Reading a nanobody interface on a VOC family protein

A glutamate on an exposed helix sits at the centre of this site, with acidic neighbours to one side and greasy side chains along the helix. The target is a VOC family protein from Bacteroidota, possibly a single domain of it, and the binder is a nanobody. All structures and outcomes here come from computer predictions, not measurements.

Target sequence: MAVPYKPAGFHNVTACTRVEDAPGCVAFLKRVFDAQDEGPELRNVKKDDGSFHVAEVKIGDTIIMVFQANEQWQAQPFSVYLYVEDCDLVYERAIANGAMSLMEPADLFYGDRNGGIRDAWGNEWWIATHKEDVSLGELAKRENAMRS

Starting nanobody, numbered sequentially rather than by an antibody scheme: QVQLQESGGGLVQAGGSLRLSCAASGRTDDIQLMGWFRQAPGKEREFVAAIFTITDRPKYVDSVKGRFTISRDNSKNTVYLEMNSLKPEDTAVYYCGASTTLTGSYSKPEYYDYWGQGTQVTVSS

Co-folded model of the target and the binder:
């Protein structure tokens, strides 16, 4: 039987970021988000000089890719929404490791507590903890109240 | 190595106020979290309040919100807990904790690396 079209550990969509200092970015993700860069589902190959064109890192249940930018493929950071158990703690850890605040953690109308940071490579991370299941009807009421 | 010294405990009547202090000394540059916990006789040490040292953002247990305030002095080596509207159930030994990492949780004592010896707070009815 041929190999599955999607490797184990991947979802159908994988976020990619391309950054000037990809090794530094990976180190930040490991410190702040507990990203794993080793494991059977990850296809990371060390080069003789320690450089790489891409690293795969796993955050929680999801693999993302960090690409090394160059003259042909210039930096292209991403904006992602990340669920964690304690967004206040992870937000503070990001700031302690050099991130800039975009928004302090706050309880939002759709049931998440969320805080935003921009890392040193330009990526935006919206760090959230789900607090409340909000029904579609209640969500519509809350949105209408905000627009009045 | 970090040493923590609490002070400011005492006896106060219900509705009264106290201000606890926790002075940190030694290698304090790496402290990223300071917190207050309390332990009543026969109970486990419970979270009261914490402050993140880089952002000065506070966190509180629900039972003390609006009554207690955690803050830091200008030197940032001393953390205060201002306790207002004290109740008999606030009676406990109050401990100052510090952590050099932001791993785990701010509300659980096992994630704090350093502890003071505690200061007694007694609230009489």
């Amino acid at each position: 039987m041929a190999v599955p079209y999607k490797p184990a550990g991947f979802h159908n969509v994988t976020a990619c970021t391309r950054v000037e200092d990809a090794p530094g970015c990976v180190a930040f993700l490991k410190r702040v988000f507990d990203a794993q860069d080793e494991g059977p589902e990850l296809r990371n190959v060390k080069k003789d000089d320690g450089s790489f064109h891409v690293a795969e890192v796993k955050i929680g249940d999801t693999i993302i890719m960090v690409f090394q930018a160059n003259e042909q493929w210039q930096a292209q950071p991403f904006s992602v929404y990340l669920y964690v158990e304690d967004c206040d703690l992870v937000y503070e850890r990001a700031i302690a490791n050099g991130a800039m605040s975009l928004m302090e953690p706050a309880d939002l109308f759709y049931g998440d507590r969320n805080g935003g940071i921009r890392d040193a490579w330009g990526n935006e991370w919206w760090i959230a903890t789900h607090k409340e299941d909000v029904s579609l009807g209640e969500l519509a009421k809350r949105e209408n109240a905000m627009r009045s | 190595q970090v040493q923590l010294q609490e002070s400011g405990g005492g006896l106060v009547q219900a509705g009264g106020s106290l201000r606890l202090s926790c002075a940190a000394s030694g290698r304090t540059d790496d402290i990223q979290l300071m917190g207050w916990f309390r332990q009543a006789p026969g109970k486990e040490r419970e979270f009261v309040a914490a402050i993140f040292t880089i952002t000065d953002r506070p966190k509180y247990v629900d039972s003390v919100k609006g009554r207690f305030t955690i803050s830091r002095d200008n030197s940032k080596n001393t953390v205060y807990l201002e306790m207002n509207s004290l109740k008999p159930e606030d009676t406990a030994v109050y401990y100052c904790g510090a952590s050099t990492t932001l791993t785990g949780s701010y509300s659980k004592p096992e994630y704090y690396d350093y502890w003071g010896q505690g200061t007694q707070v007694t609230v009489s009815s």

That glutamate is the target's Glu92. It shares its helix with Asp88, Leu89, Arg93, Ile95 and Ala96, while Asp86, Glu104 and Pro105 lie in loops and Arg113 on a strand.

In the binder's CDR2, Phe52 rests on Glu92, Ile54 on Ala96, and Thr55 on Ile95 and Glu92, to which it also hydrogen-bonds. Arg57 forms salt bridges with Asp88, Glu92 and Glu104 and lies against Pro105, and Lys59 pairs with Asp88. From CDR3, Leu102 covers Leu89, Glu92 and Arg93. Substitutions are always in the binder, and each mutant is compared with its parent, the leading design at that point.

Is R57Y/K59L/Y106S bad news for binding? Prediction: yes, very bad news. The mutant cannot be placed reliably on the target. It gives up the salt bridges of Arg57 and Lys59, along with Tyr106's faint touch on the target's Asp86. Losing positive charge beside an acidic patch is a plausible cause, but the substitutions cannot be judged separately.

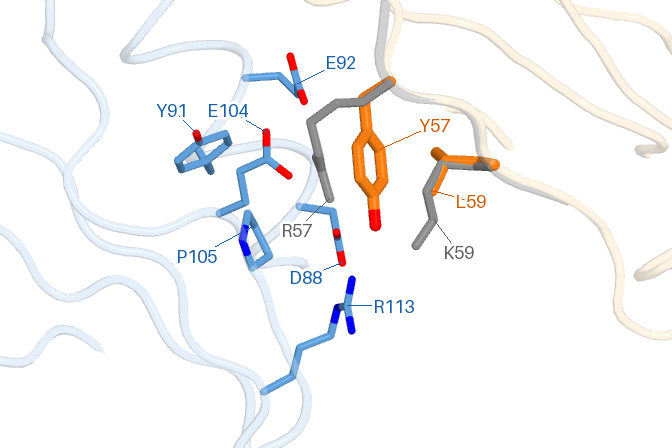
R57Y and K59L laid onto the parent's pose near the target's Asp88, Glu92 and Glu104, with old side chains gray, new ones orange and target residues blue. In every panel, a dashed line is a polar contact in that particular model; some don't hold up in repeat predictions, and the text doesn't count them.

Can I order L102I without worrying about losing binding? Prediction: no, binding likely drops sharply. Leu102 lies along the helix and hydrogen-bonds to Arg93 through backbone, whereas the mutant has no dependable pose. Isoleucine branches closer to the main chain, which may be awkward in this particular version of the loop.

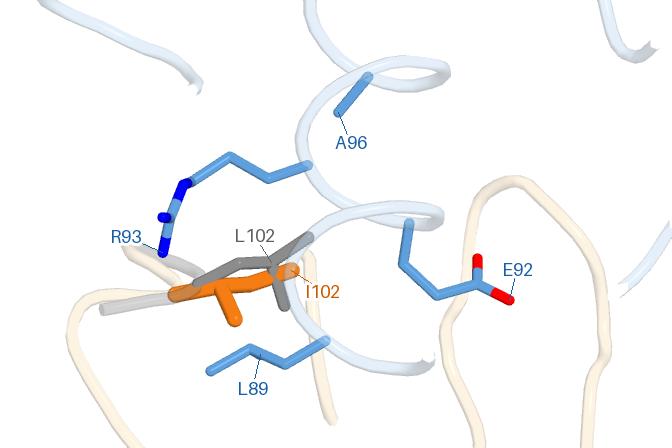
L102I laid onto the parent's pose by the target's Leu89, Glu92 and Arg93.

Would Y106R compromise the binder's hold? Prediction: yes, severely. Tyr106, in CDR3, only grazes the target's Asp86, yet arginine there leaves the complex uncertain. So slight a contact does not explain the loss.

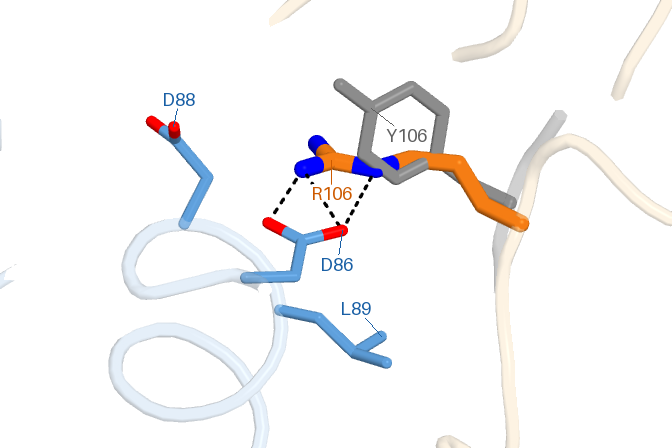
Y106R near the target's Asp86, Asp88 and Leu89.

If F52R were made, would the binder lose grip? Prediction: yes, its grip would loosen greatly. Phe52 lays its ring against the target's Glu92, and no convincing pose emerges with arginine. An opposite charge looks attractive, but a flat, nonpolar face may suit the glutamate's carbon chain better.

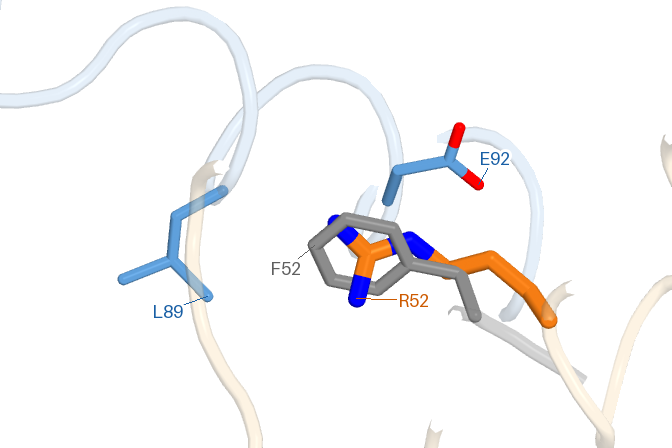
F52R beside the target's Leu89 and Glu92.

Would you call R57K a stronger or weaker binder? Prediction: much weaker. The charge is kept, but a reliable pose is not. Arginine's broad guanidinium group can span the target's Asp88, Glu92 and Glu104, which lysine's compact amine probably cannot.

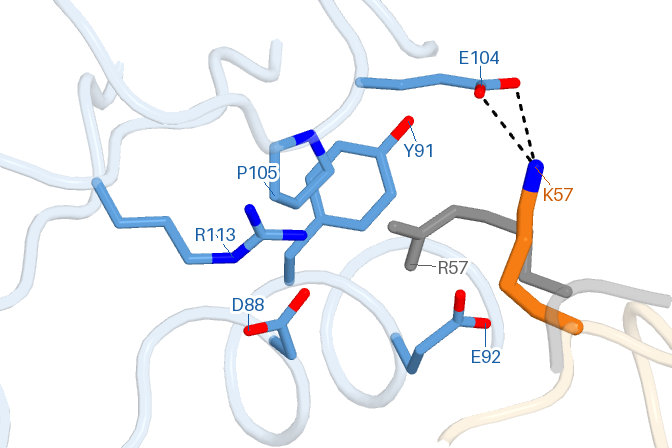
R57K among the target's Asp88, Glu92 and Glu104.

Would swapping the parent for I54K/T101E/T103R improve our hit? Prediction: yes, an improvement, and this mutant becomes the parent. Lys54 leans on the target's Ala96 as isoleucine did. Position 101 makes no lasting contact before or after, and Arg103 brushes Leu89 as well as the Arg93 that threonine skimmed. These small shifts do not explain the gain, and no single substitution can claim it.

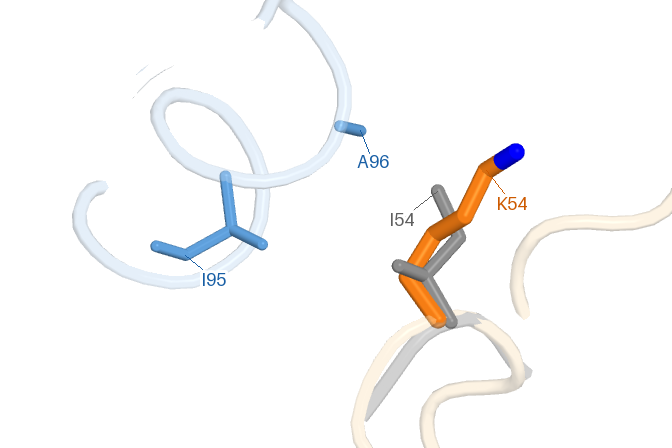
I54K by the target's Ile95 and Ala96.

Does R57L spell trouble for binding? Prediction: yes, binding weakens. Leucine touches the target's Asp88 and Glu92 but cannot form salt bridges, the likely cost. The binder's Lys54 also leaves Ala96 and its Leu102 leaves Leu89, although Arg103 gains a backbone hydrogen bond to Arg93.

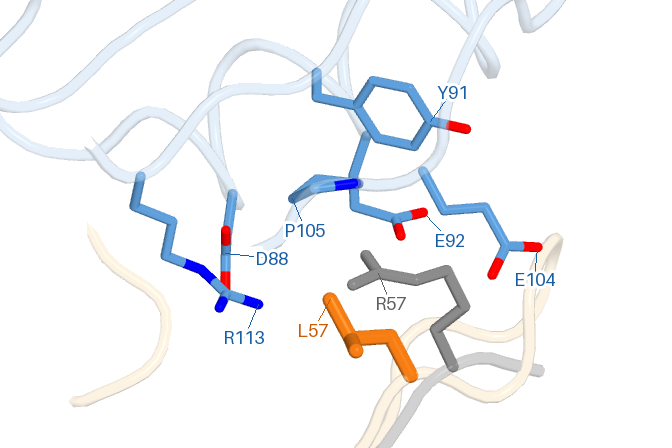
R57L near the target's Asp88, Glu92 and Glu104.

Can I order F52L and expect to keep binding? Prediction: no, binding likely falls steeply. With the ring gone from the target's Glu92, the binder finds no trustworthy placement. Leucine is nonpolar too, so greasiness alone seems insufficient.

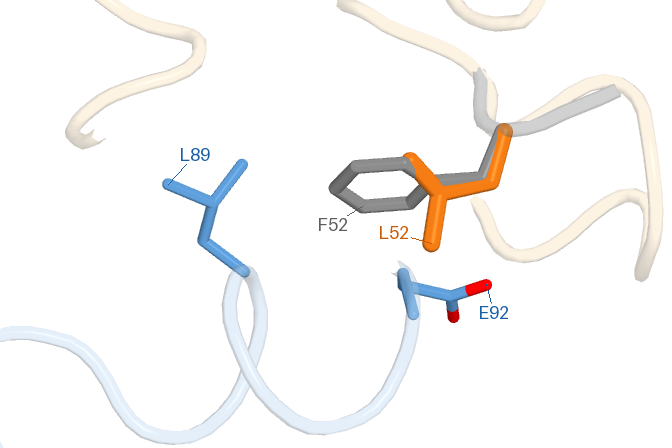
F52L laid onto the parent's pose by the target's Leu89 and Glu92.

Would S99A compromise the hold on the target? Prediction: unlikely; the hold would probably tighten, and the substitution is carried forward. Neither serine nor alanine at this CDR3 position steadily touches the target. Nearby, the binder's Arg103 gains a backbone hydrogen bond to Arg93 while its Leu102 loses Leu89, suggesting an indirect effect on loop shape.

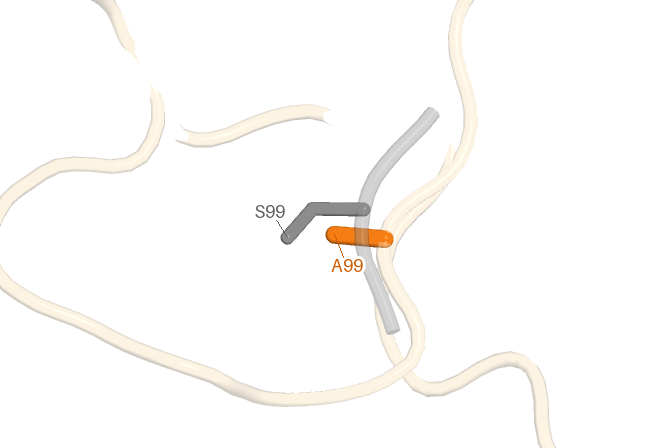
S99A, with no target residue close enough to be drawn.

If F52L were made in this parent, would it lose grip? Prediction: yes, by a wide margin. Removing the ring from the target's Glu92 again leaves the pose unresolved, so Ala99 does not compensate.

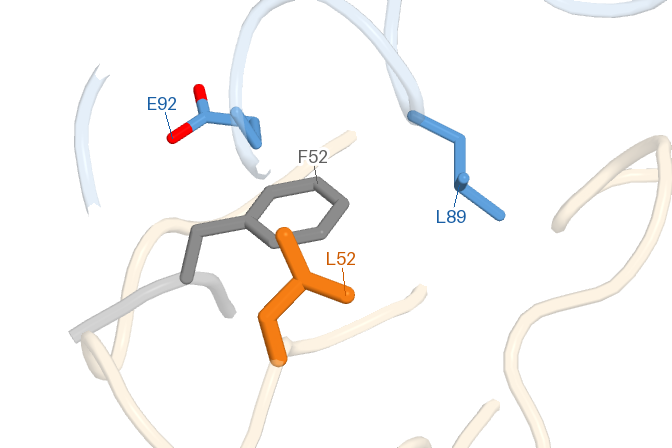
F52L near the target's Leu89 and Glu92.

Would R57P make a stronger or weaker binder? Prediction: far weaker, with no credible pose. Proline has neither the charge nor the reach for the target's acidic cluster, and it may also distort CDR2.

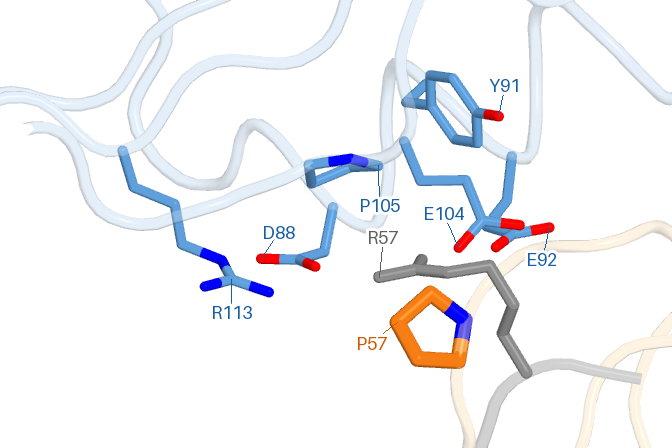
R57P laid onto the parent's pose near the target's Asp88, Glu92 and Glu104.

Would trading the current parent for its L102I mutant improve our hit? Prediction: yes, an improvement, making this the new parent. Ile102 keeps the target's Glu92 and Arg93 and recovers Leu89, though it drops leucine's backbone hydrogen bond. The binder's Gln32, in CDR1, now meets Ala96, and Arg57 settles against Glu92. The same substitution fared badly in the starting design, so its value apparently depends on the changes made since, perhaps those in CDR3.

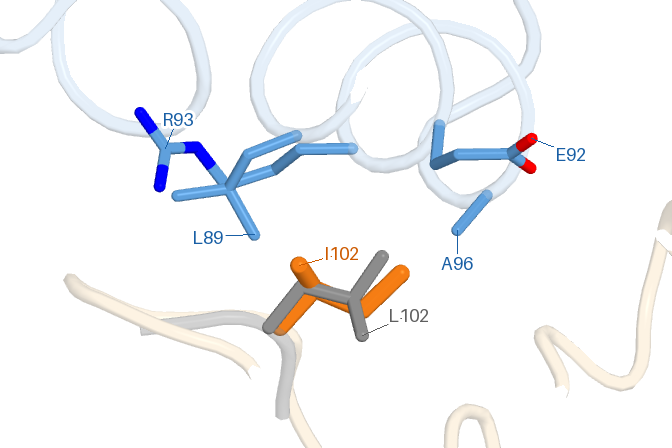
L102I against the target's Leu89, Glu92 and Arg93.

Is I102D bad news for binding? Prediction: yes, a heavy loss, and the pose becomes uncertain. Aspartate puts a negative charge where isoleucine lay against the target's Leu89 and Glu92. That probably both spoils the nonpolar contact and repels the glutamate.

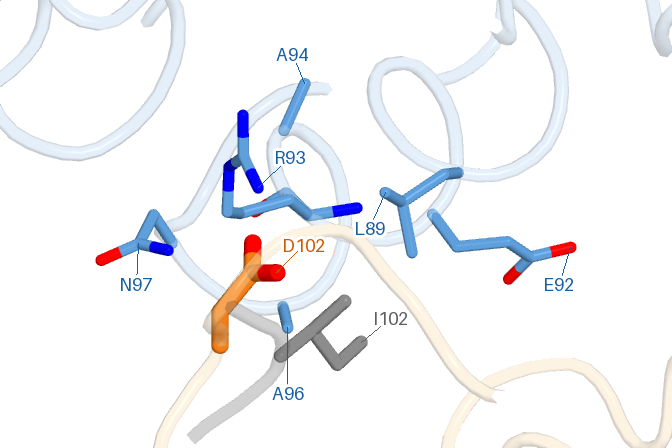
I102D laid onto the parent's pose by the target's Leu89, Glu92 and Arg93.

Can I order I102A without risking binding? Prediction: no, binding likely drops a long way. Alanine makes a backbone hydrogen bond to the target's Arg93 but loses isoleucine's packing along the helix. The binder's Arg103 trades its own bond to Arg93 for a hydrogen bond to Arg31's backbone and a salt bridge with Asp34, while its charge comes near Arg93's. New polar contacts apparently cannot replace the missing bulk.

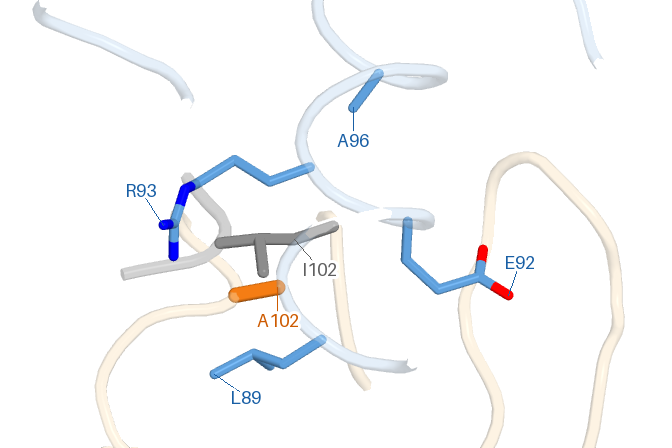
I102A beside the target's Leu89, Glu92 and Arg93.

Would F52P compromise the binder's hold? Prediction: yes, it likely loosens. Proline still rests on the target's Glu92, but Arg57 no longer lies snugly against that residue, and Lys59 switches its salt bridge from Asp88 to Asp86. The phenyl ring may help position these CDR2 neighbours.

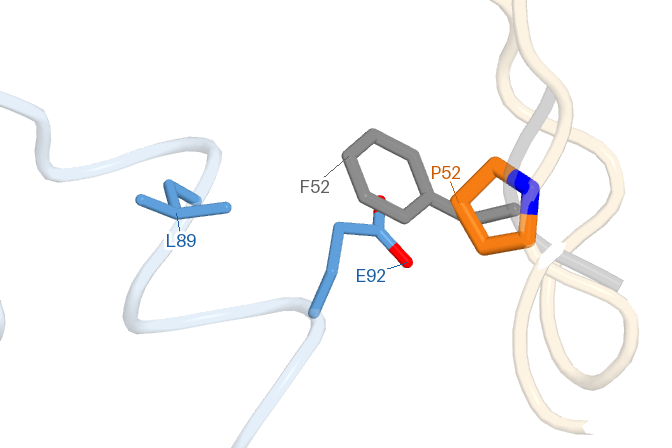
F52P next to the target's Leu89 and Glu92.

If F52L were made alongside Ile102, would the binder lose grip? Prediction: yes, markedly. Here too, replacing the ring on the target's Glu92 with leucine yields no settled pose. Unlike L102I, this substitution behaves alike in every parent tried.

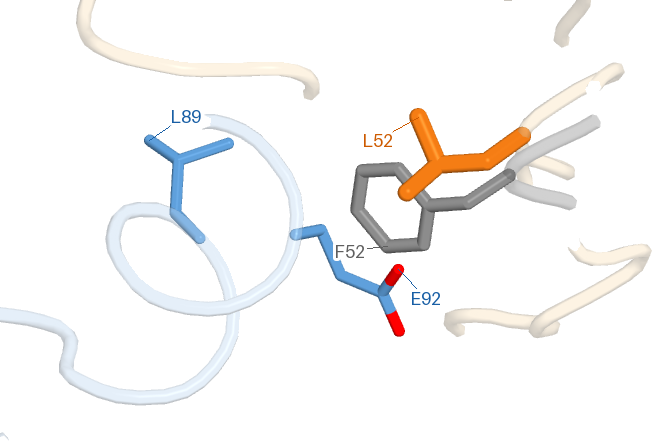
F52L by the target's Leu89 and Glu92.

Would you call R57F/G104T/S105G stronger or weaker? Prediction: much weaker. Phe57 touches the target's Asp88, but arginine's salt bridges are gone. The binder's positions 104 and 105 skim Leu89 before and after, with 104 also near Arg93. The lost charge fits the other results at 57, though the CDR3 substitutions may contribute.

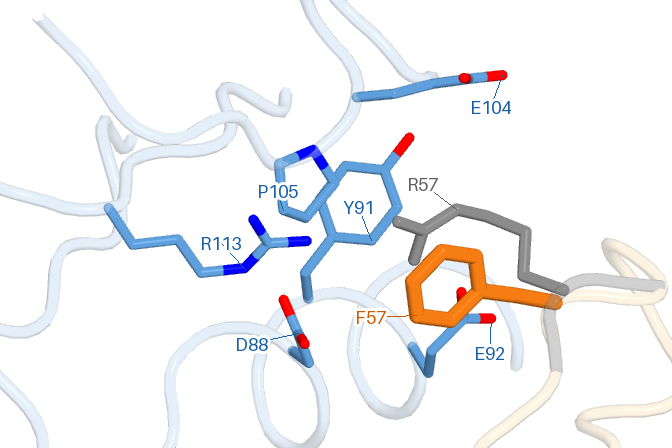
R57F near the target's Asp88, Glu92 and Glu104.

Would swapping the parent for F52G improve our hit? Prediction: no, a setback. Glycine hardly reaches the target's Glu92, and Lys59 loses its salt bridge to Asp88, although Tyr106 gains a hydrogen bond to that residue's backbone. Why glycine and proline cost less than leucine is not clear from the contacts.

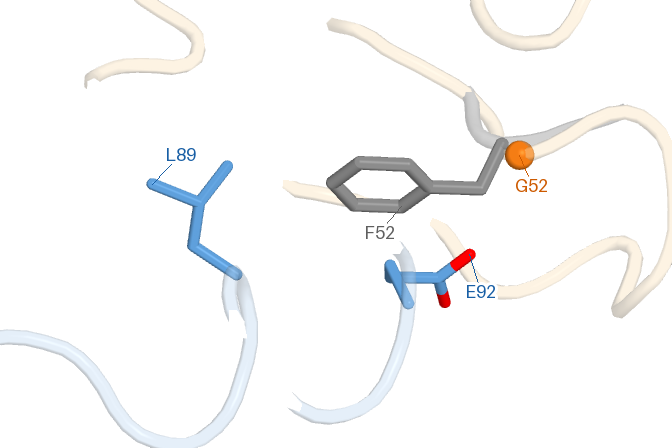
F52G near the target's Leu89 and Glu92.

The best design overall carries I54K/S99A/T101E/L102I/T103R. It is predicted to bind far better than the start, with a confidently modelled interface.

Final sequence: QVQLQESGGGLVQAGGSLRLSCAASGRTDDIQLMGWFRQAPGKEREFVAAIFTKTDRPKYVDSVKGRFTISRDNSKNTVYLEMNSLKPEDTAVYYCGAATEIRGSYSKPEYYDYWGQGTQVTVSS

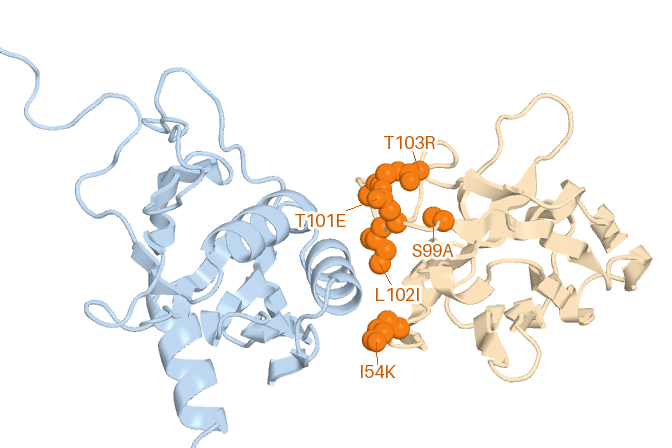
The final complex, with the target pale blue, the binder pale orange and side chains that differ from the start as orange spheres.

The predictions favor a binder that surrounds the target's Glu92. That means phenylalanine at 52 to lie against it, and arginine at 57 to bridge it with Asp88 and Glu104, even with the target's like-charged Arg113 close by. Every replacement tried at either position lowers predicted binding, including the conservative ones. Thr55 adds a hydrogen bond to Glu92 and Lys59 a salt bridge to Asp88, though neither is tested alone.

Along the helix, the models favor a bulky nonpolar side chain at 102 over Leu89, Glu92 and Arg93, with the choice of leucine or isoleucine depending on the rest of the design. Ala99 helps without touching the target, Arg103 supplies a backbone hydrogen bond to Arg93, and Gln32 covers Ala96. The predictions argue against a small or acidic residue at 102, arginine at 106, and any attempt to substitute mere charge or greasiness for the shapes of Phe52 and Arg57.